# Substitutions in a minibinder against a clostridial fatty acid metabolism regulator

The target was the fatty acid metabolism regulator protein from Clostridia.

Target sequence: MQYSILDSYKKDILENKTMTTKCKRILETSIDLFAKNGYSNTSTSEIAKIAGVAEGTIFKHFGTKENLLLSSIMPFIFEYIIPEMLLDIDVEEIKDIYPDFKSFIHDIIYKRFSFMSENYKVAHILLAEVLYREELRIQIVESLKSTVFDNFDIILNYFKSENMIKNISNELIIRTILTNICGYVMLKYIFNPNGNYDDDKELKYIEELIVNAFSL

Starting binder sequence: MSPREELERREELALEAARRGDAEALYRYLYELFMLGRRRGLEEYRKNVWEAQGFAMSHGPEAYAEVVEEVRRRGPFSLRSAVEVAERYAR

Structure prediction before any mutation:
């Protein structure tokens, strides 16, 4: 049986020891509808109908549609999405795992693309909400710093110390990697989903672009 | 403000919101505690906040206040103790 990250989160909702069945149904329905249609396009009336509860019950337990979003999608993002982006490598083991910069870039591009492909609907909600919610932006940046960016710095500084890559700012290298992967994901899944795509060819092009730009 | 003081302040704000029946404020403070626990790597605390959120959502702010106050009467407050009481309350 194959489990998605969303299935893992739904399992945690079911296993919550203090939550009633009715609240579990509301949360699961909210997760599904917010992920499918987006926050702005999902009504509490629609959630109530599918969850099999009165709309007043949703407001009694959550107060507002915003609190329902915070209760349903935000824990999923911070407990399941962001931790899966973790780049946790012992600095002393970097050369055994990544003998050169190309091998590191290949691994990052393919793993990050695969992850984003599986979760692009949730990423769409995150992008929409971070545009308008300063507190959320701050929390996301803090979370990514400790799980991704600090460890990227360690790995990139290792490659610099070995004279494998140019002495260009780590932020520029990280940003270039992220924007190229995210750009292709957004093209494929959001802006032109009916297009014909050869993922291997596109990822190989992105890999070569980044390696050629930054390798010594 | 120390990391411990920041958690305690939010726990007090959540209790005050719960006492006045303000479900919206209660849930916001619990969400803030969840995020603080995550940001600081306090995995057990964060898991206990997740259970506290489930209880609050299911039983409302007055029940949340009742549980927290019972725990405080027994000794030093911990969210783990509140969850254990909440589990018995929910049956």
């Amino acid at each position: 049986m194959q489990y998605s990250i969303l299935d893992s989160y739904k399992k945690d909702i079911l296993e919550n020891k203090t939550m009633t069945t009715k609240c579990k149904r509301i949360l699961e329905t909210s997760i599904d509808l917010f992920a499918k249609n987006g926050y702005s396009n999902t009504s509490t009336s629609e959630i109530a109908k599918i969850a099999g509860v009165a709309e007043g019950t949703i407001f009694k337990h959550f107060g507002t549609k915003e609190n329902l979003l915070l209760s349903s999608i935000m824990p999923f993002i911070f407990e399941y999405i962001i931790p899966e982006m973790l780049l946790d490598i012992d600095v002393e083991e970097i050369k055994d795992i990544y003998p050169d910069f190309k091998s590191f870039i290949h691994d990052i591009i393919y793993k990050r693309f695969s992850f984003m492909s599986e979760n692009y609907k949730v990423a769409h909600i995150l992008l929409a909400e971070v545009l308008y919610r300063e507190e959320l932006r701050i929390q996301i940046v803090e979370s990514l710093k400790s799980t991704v960016f600090d460890n990227f710095d360690i790995i990139l500084n290792y490659f610099k110390s070995e004279n494998m890559i140019k002495n260009i700012s780590n932020e520029l290298i990280i940003r270039t990697i992220l924007t190229n992967i995210c750009g292709y994901v957004m093209l494929k899944y959001i802006f032109n989903p009916n297009g014909n795509y050869d993922d291997d060819k596109e990822l190989k092009y992105i890999e070569e672009l980044i390696v050629n730009a930054f390798s010594l | 403000m120390s990391p411990r003081e920041e958690l305690e302040r939010r726990e007090e704000l959540a209790l005050e919101a719960a006492r006045r029946g303000d479900a919206e404020a209660l849930y916001r403070y619990l969400y803030e505690l969840f995020m603080l626990g995550r940001r600081r790597g306090l995995e057990e605390y964060r898991k206990n906040v997740w259970e506290a959120q489930g209880f609050a959502m299911s039983h409302g702010p007055e029940a949340y206040a009742e549980v927290v106050e019972e725990v405080r009467r027994r000794g030093p407050f911990s969210l783990r103790s509140a969850v254990e009481v909440a589990e018995r309350y929910a049956r």

All structures and binding outcomes are predictions from modelled interfaces, not measurements.

## Round 1: arginine 38 to isoleucine, serine 58 to valine

Binder Arg38, on helix 2, touched target Phe78 and Pro83 and formed a salt bridge with Glu79. Binder Ser58, on helix 3, hydrogen-bonded to the target's Thr20 backbone. With both substitutions, predicted binding suffered greatly, and the starting design remained the current lead. No reliable pose emerged, but neither new side chain could have made those polar contacts.

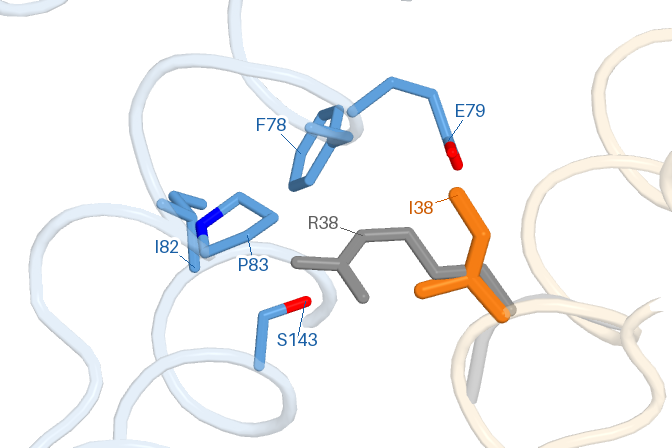
Arginine 38 (gray) to isoleucine (orange), overlaid on the earlier pose, with target Phe78, Glu79 and Pro83 (blue). The close-ups each come from a single predicted structure, whose polar contacts are dashed; the text follows the consensus of the predictions, so the two can differ.

## Round 2: histidine 59 to leucine

Binder His59, on helix 3, grazed target Thr18 and Thr20. In the leucine variant, the predicted interaction was weakened. The binder's placement was uncertain, and such marginal contacts did not explain the loss.

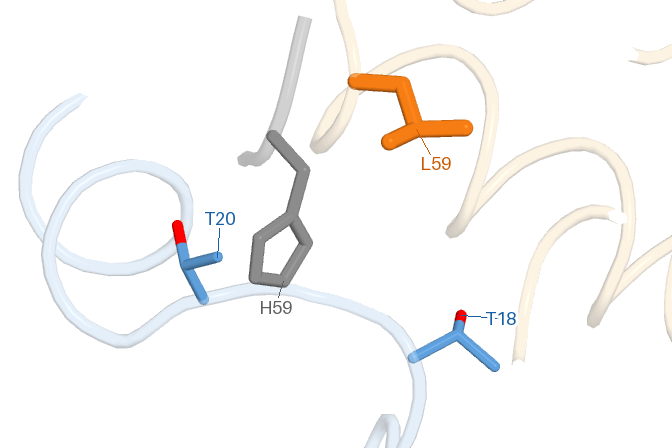
Histidine 59 to leucine, beside target Thr18 and Thr20.

## Round 3: glycine 54 to tyrosine

Binder Gly54, on helix 3, lightly touched the target loop at Asn16, Thr18 and Met19. When tyrosine was introduced into the current lead, predicted binding was weakened. No dependable pose resulted; the ring may have lacked room against the loop.

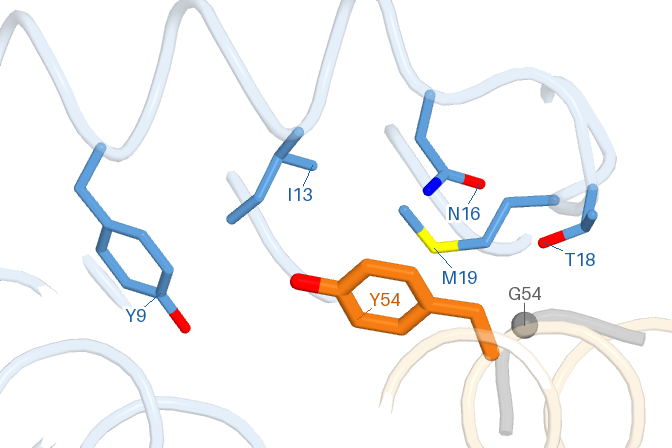
Glycine 54 to tyrosine, with target Asn16, Thr18 and Met19.

## Round 4: glutamate 51 to valine, glutamate 87 to lysine

Binder Glu51, on helix 3, hydrogen-bonded to the backbone of target Lys17 and Thr18. Binder Glu87, on helix 5, formed a salt bridge with that lysine. With this pair, predicted binding suffered. The pose was unresolved, but lost hydrogen bonds and charge repulsion were both plausible causes.

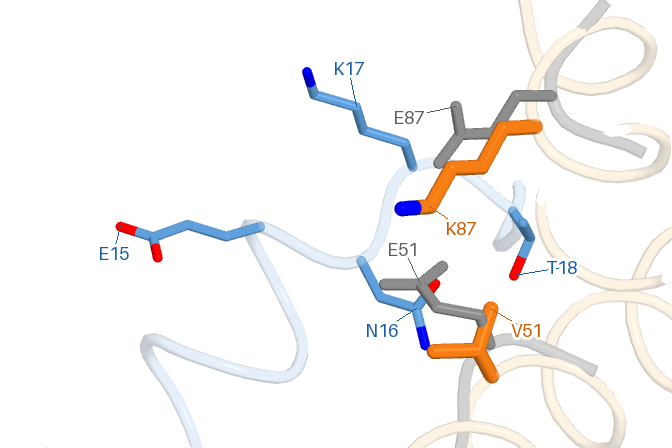
Glutamate 51 to valine and glutamate 87 to lysine, near target Lys17 and Thr18.

## Round 5: tryptophan 50 to leucine, phenylalanine 55 to lysine, serine 58 to tyrosine

Along binder helix 3, Trp50 lay against target Ile13, Asn16 and Met19, Phe55 against target Thr18, and Ser58 against target Met19 and Thr20. In the triple variant, the predicted interaction was greatly weakened. The binder could not be placed reliably, perhaps because this helix face no longer matched the target loop.

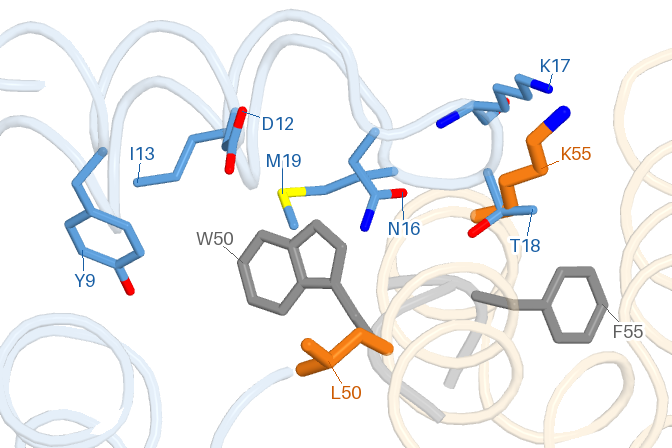
Tryptophan 50 to leucine and phenylalanine 55 to lysine, overlaid on the earlier pose, with target Ile13, Asn16 and Thr18.

## Round 6: arginine 38 to asparagine

Binder Arg38 contacted target Phe78, Glu79 and Pro83. When asparagine was introduced, predicted binding was left essentially unchanged, and the current lead stood. Asn38 kept only a hydrogen bond to the target's Phe78 backbone, while binder Phe34 gained contact with that residue. The arginine's salt bridge therefore appeared dispensable.

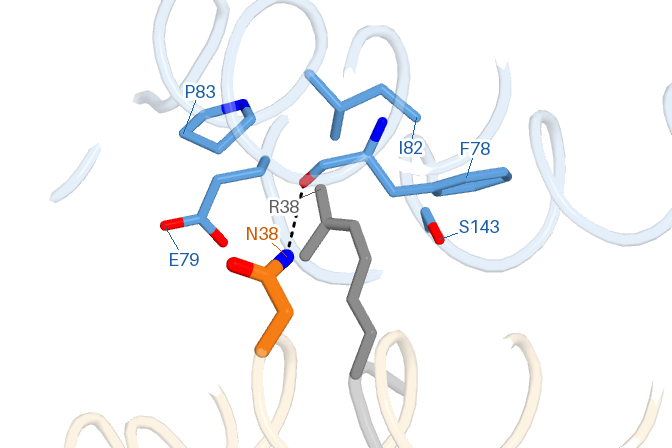
Arginine 38 to asparagine, with target Phe78, Glu79 and Pro83.

## Round 7: phenylalanine 34 to tyrosine, glutamate 51 to leucine, phenylalanine 55 to leucine

Binder Phe34, on helix 2, rested against target Pro75 and Glu79, while binder Glu51 and Phe55 held the target loop around Thr18. With these substitutions, predicted binding suffered. No trustworthy pose emerged. Losing the glutamate's hydrogen bonds may have contributed, though no substitution was isolated.

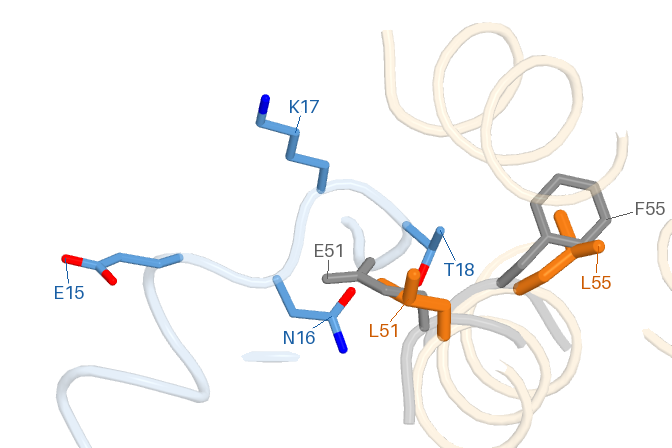
Glutamate 51 and phenylalanine 55 to leucine, near target Lys17 and Thr18.

## Round 8: tyrosine 31 to leucine

Binder Tyr31, on helix 2, touched target Met74 and hydrogen-bonded to Gln139. In the leucine variant, the predicted interaction was greatly strengthened, making it the current lead. Leu31 nestled against target Met74 and Pro75, and binder Arg28 reached target Glu135, although some contacts elsewhere lapsed. A compact, nonpolar side chain probably suited this hydrophobic patch better than a ring bearing a hydroxyl.

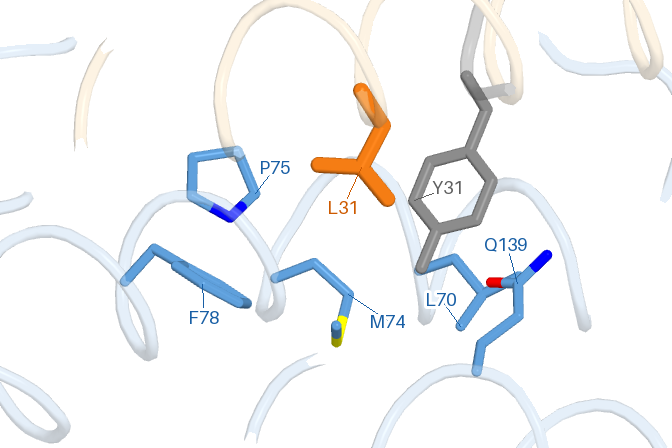
Tyrosine 31 to leucine, with target Met74, Pro75 and Gln139.

## Round 9: arginine 46 to alanine, glutamate 51 to isoleucine, alanine 90 to threonine

Binder Arg46, on helix 3, formed a salt bridge with target Glu79. Binder Glu51 hydrogen-bonded to the target loop, whose Thr18 also touched Ala90 of binder helix 5. With all three replaced, predicted binding suffered greatly. The pose was uncertain; removing polar anchors at separate sites may have been responsible.

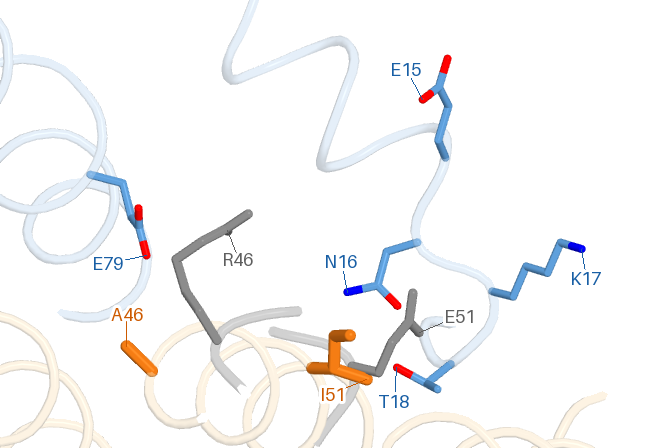
Glutamate 51 to isoleucine and arginine 46 to alanine, with target Lys17, Thr18 and Glu79.

## Round 10: glycine 60 to asparagine

Gly60, in a binder loop, made no persistent target contact. In the asparagine variant, the predicted interaction was greatly weakened. Asn60 made none either, although binder Trp50 lost contact with target Tyr9. The contacts explained little; the loop may require a backbone conformation that favors glycine.

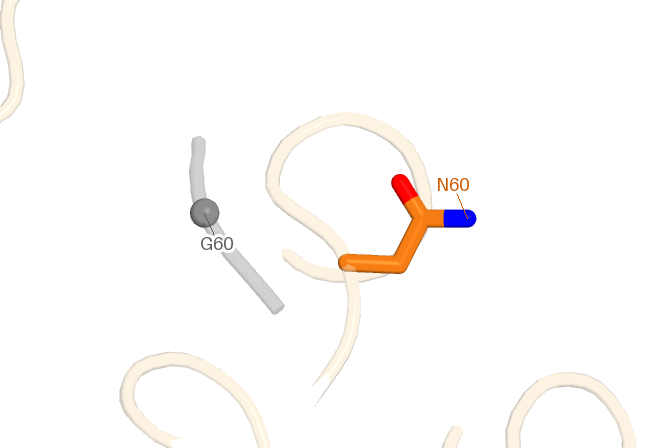
Glycine 60 to asparagine, with the earlier binder overlaid on the new pose and no target residue near enough to draw.

## Round 11: tyrosine 27 to leucine

Binder Tyr27, on helix 2, hydrogen-bonded to the target's His61 backbone and touched Asn67. When leucine was introduced, predicted binding was left essentially unchanged, and the current lead stood. The leucine met target Phe62, and binder Leu31 reached target Leu70. New nonpolar contacts may have offset lost polar ones.

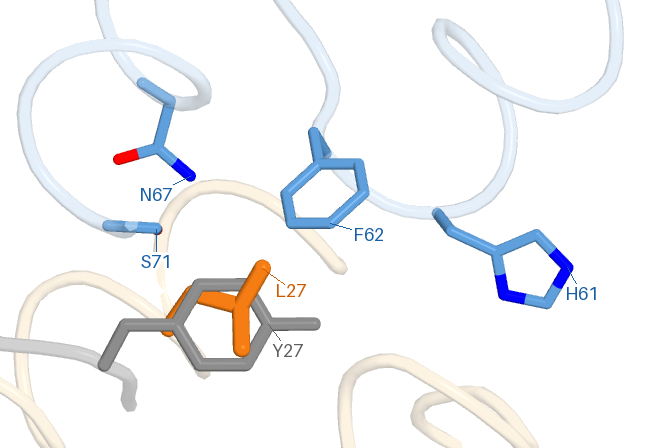
Tyrosine 27 to leucine, with target His61, Phe62 and Asn67.

## Round 12: alanine 23 to isoleucine, tyrosine 27 to leucine, alanine 86 to methionine

On binder helix 2, Ala23 had no lasting target contact and Tyr27 touched target His61 and Asn67. Binder Ala86, on helix 5, grazed target Thr18. With this combination, predicted binding improved, and the variant became the current lead. Ile23 brushed target Lys60 through Gly63 and Asn67, the leucine again met target Phe62, and Met86 remained peripheral. Because the leucine alone was neutral, the gain probably required one or both accompanying substitutions.

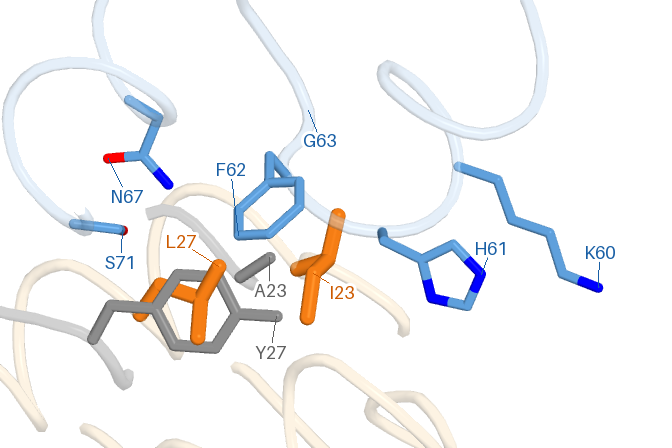
Tyrosine 27 to leucine and alanine 23 to isoleucine, with target His61, Phe62 and Asn67.

## Round 13: methionine 35 to alanine, arginine 38 to phenylalanine

On binder helix 2, Met35 contacted target Met74, Phe78 and Gln139, and Arg38 contacted target Phe78 and Pro83. In the double variant, the predicted interaction was strengthened, and both substitutions entered the current lead. Ala35 still touched target Phe78 and Gln139, while Phe38 lay against target Phe78, Ile82, Pro83 and Ser143. The ring plausibly suited this largely nonpolar surface, with alanine perhaps making room, but neither was tested alone.

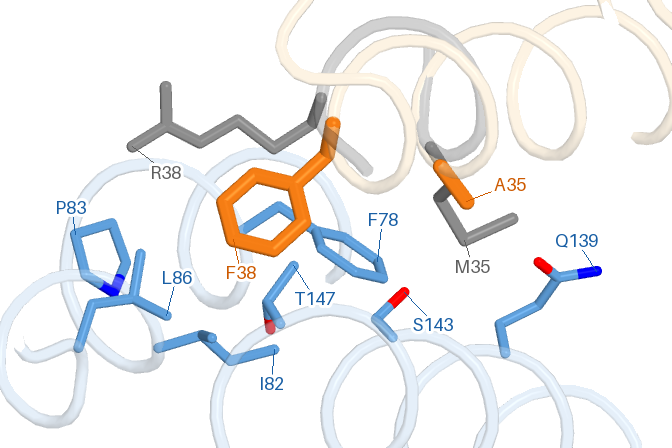
Arginine 38 to phenylalanine and methionine 35 to alanine, with target Phe78, Ile82, Pro83 and Gln139.

## Round 14: glutamate 24 to tyrosine, phenylalanine 38 to histidine, arginine 39 to glutamine

On binder helix 2, Glu24 touched target Asn67, Phe38 covered the patch around target Ile82, and Arg39 formed a salt bridge with target Glu142. When these substitutions were introduced, predicted binding was weakened. Tyr24 additionally reached target Thr64, but His38 retained only target Phe78, and Gln39 only target Ser143. Reduced nonpolar contact or the missing salt bridge could account for the decline.

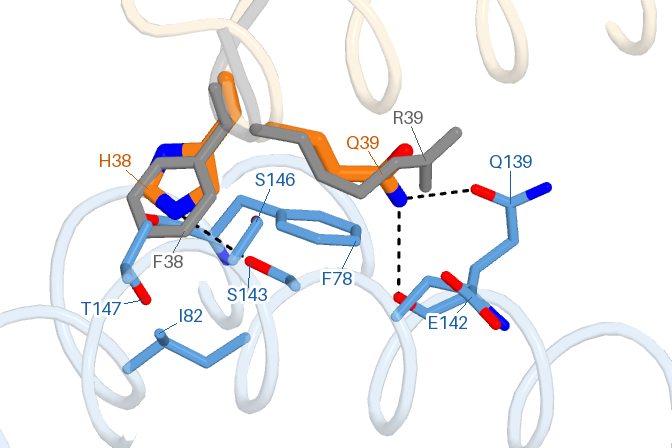
Phenylalanine 38 to histidine and arginine 39 to glutamine, with target Phe78, Ile82, Glu142 and Ser143.

## Round 15: leucine 27 to methionine, glutamate 51 to lysine

Binder Leu27 rested on target Phe62, and binder Glu51 hydrogen-bonded to target Lys17 and Thr18. With both replaced, predicted binding suffered. Met27 only skimmed the target, and Lys51 kept just its own backbone's hydrogen bond to target Thr18. Either loss may have mattered.

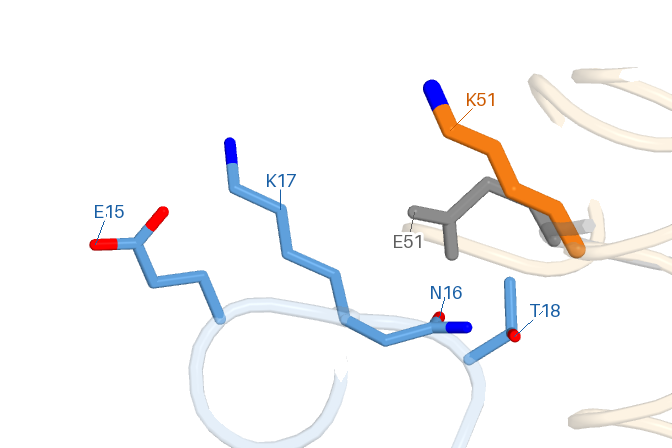
Glutamate 51 to lysine, beside target Asn16, Lys17 and Thr18.

## Round 16: methionine 57 to alanine

Binder Met57, on helix 3, sat among the target's Met19, Cys23, Leu27 and Phe62. In the alanine variant, the predicted interaction was greatly weakened. No reliable pose was obtained; the short side chain probably left this hydrophobic pocket unfilled.

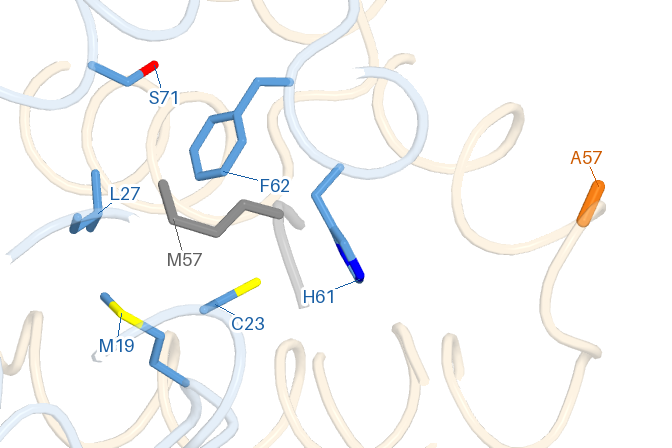
Methionine 57 to alanine, overlaid on the earlier pose, with target Met19, Cys23, Leu27 and Phe62.

## The resulting design and the target's preferences

The best design came from round 13 and was predicted to bind far better than the start. It carried Ile23, Leu27, Leu31, Ala35, Phe38 and Met86.

Final binder sequence: MSPREELERREELALEAARRGDIEALLRYLLELFALGFRRGLEEYRKNVWEAQGFAMSHGPEAYAEVVEEVRRRGPFSLRSAVEVMERYAR

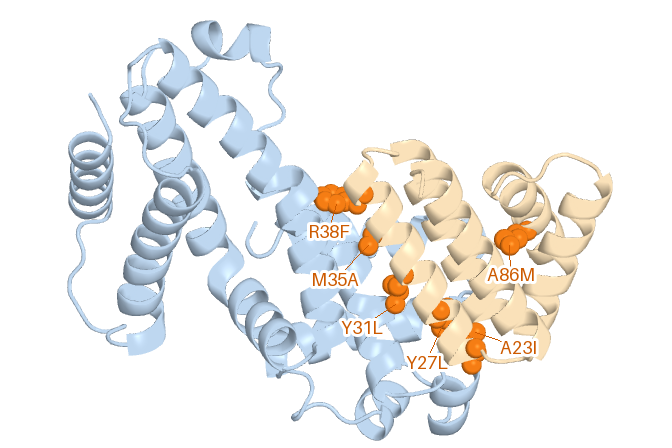
The final complex, with the target pale blue, the binder pale orange and substituted side chains as orange spheres.

On binder helix 2, the predictions favored nonpolar side chains: most clearly leucine at 31 against target Met74 and Pro75, then phenylalanine at 38 paired with alanine at 35 near target Phe78. Binder Ile23, Leu27 and Met86 were favored as a group.

On binder helix 3, they favored a long hydrophobic side chain at 57, glycine over tyrosine at 54 and histidine over leucine at 59, with glycine at 60 in the following loop. Combined substitutions gave less direct support for keeping aromatic Trp50 and Phe55, hydrogen-bonding Glu51 and Ser58, and binder Arg39 and Arg46 opposite target glutamates. The predictions argued against emptying the pocket around binder Met57, crowding the target's Asn16 to Thr20 loop, or removing that loop's polar partners.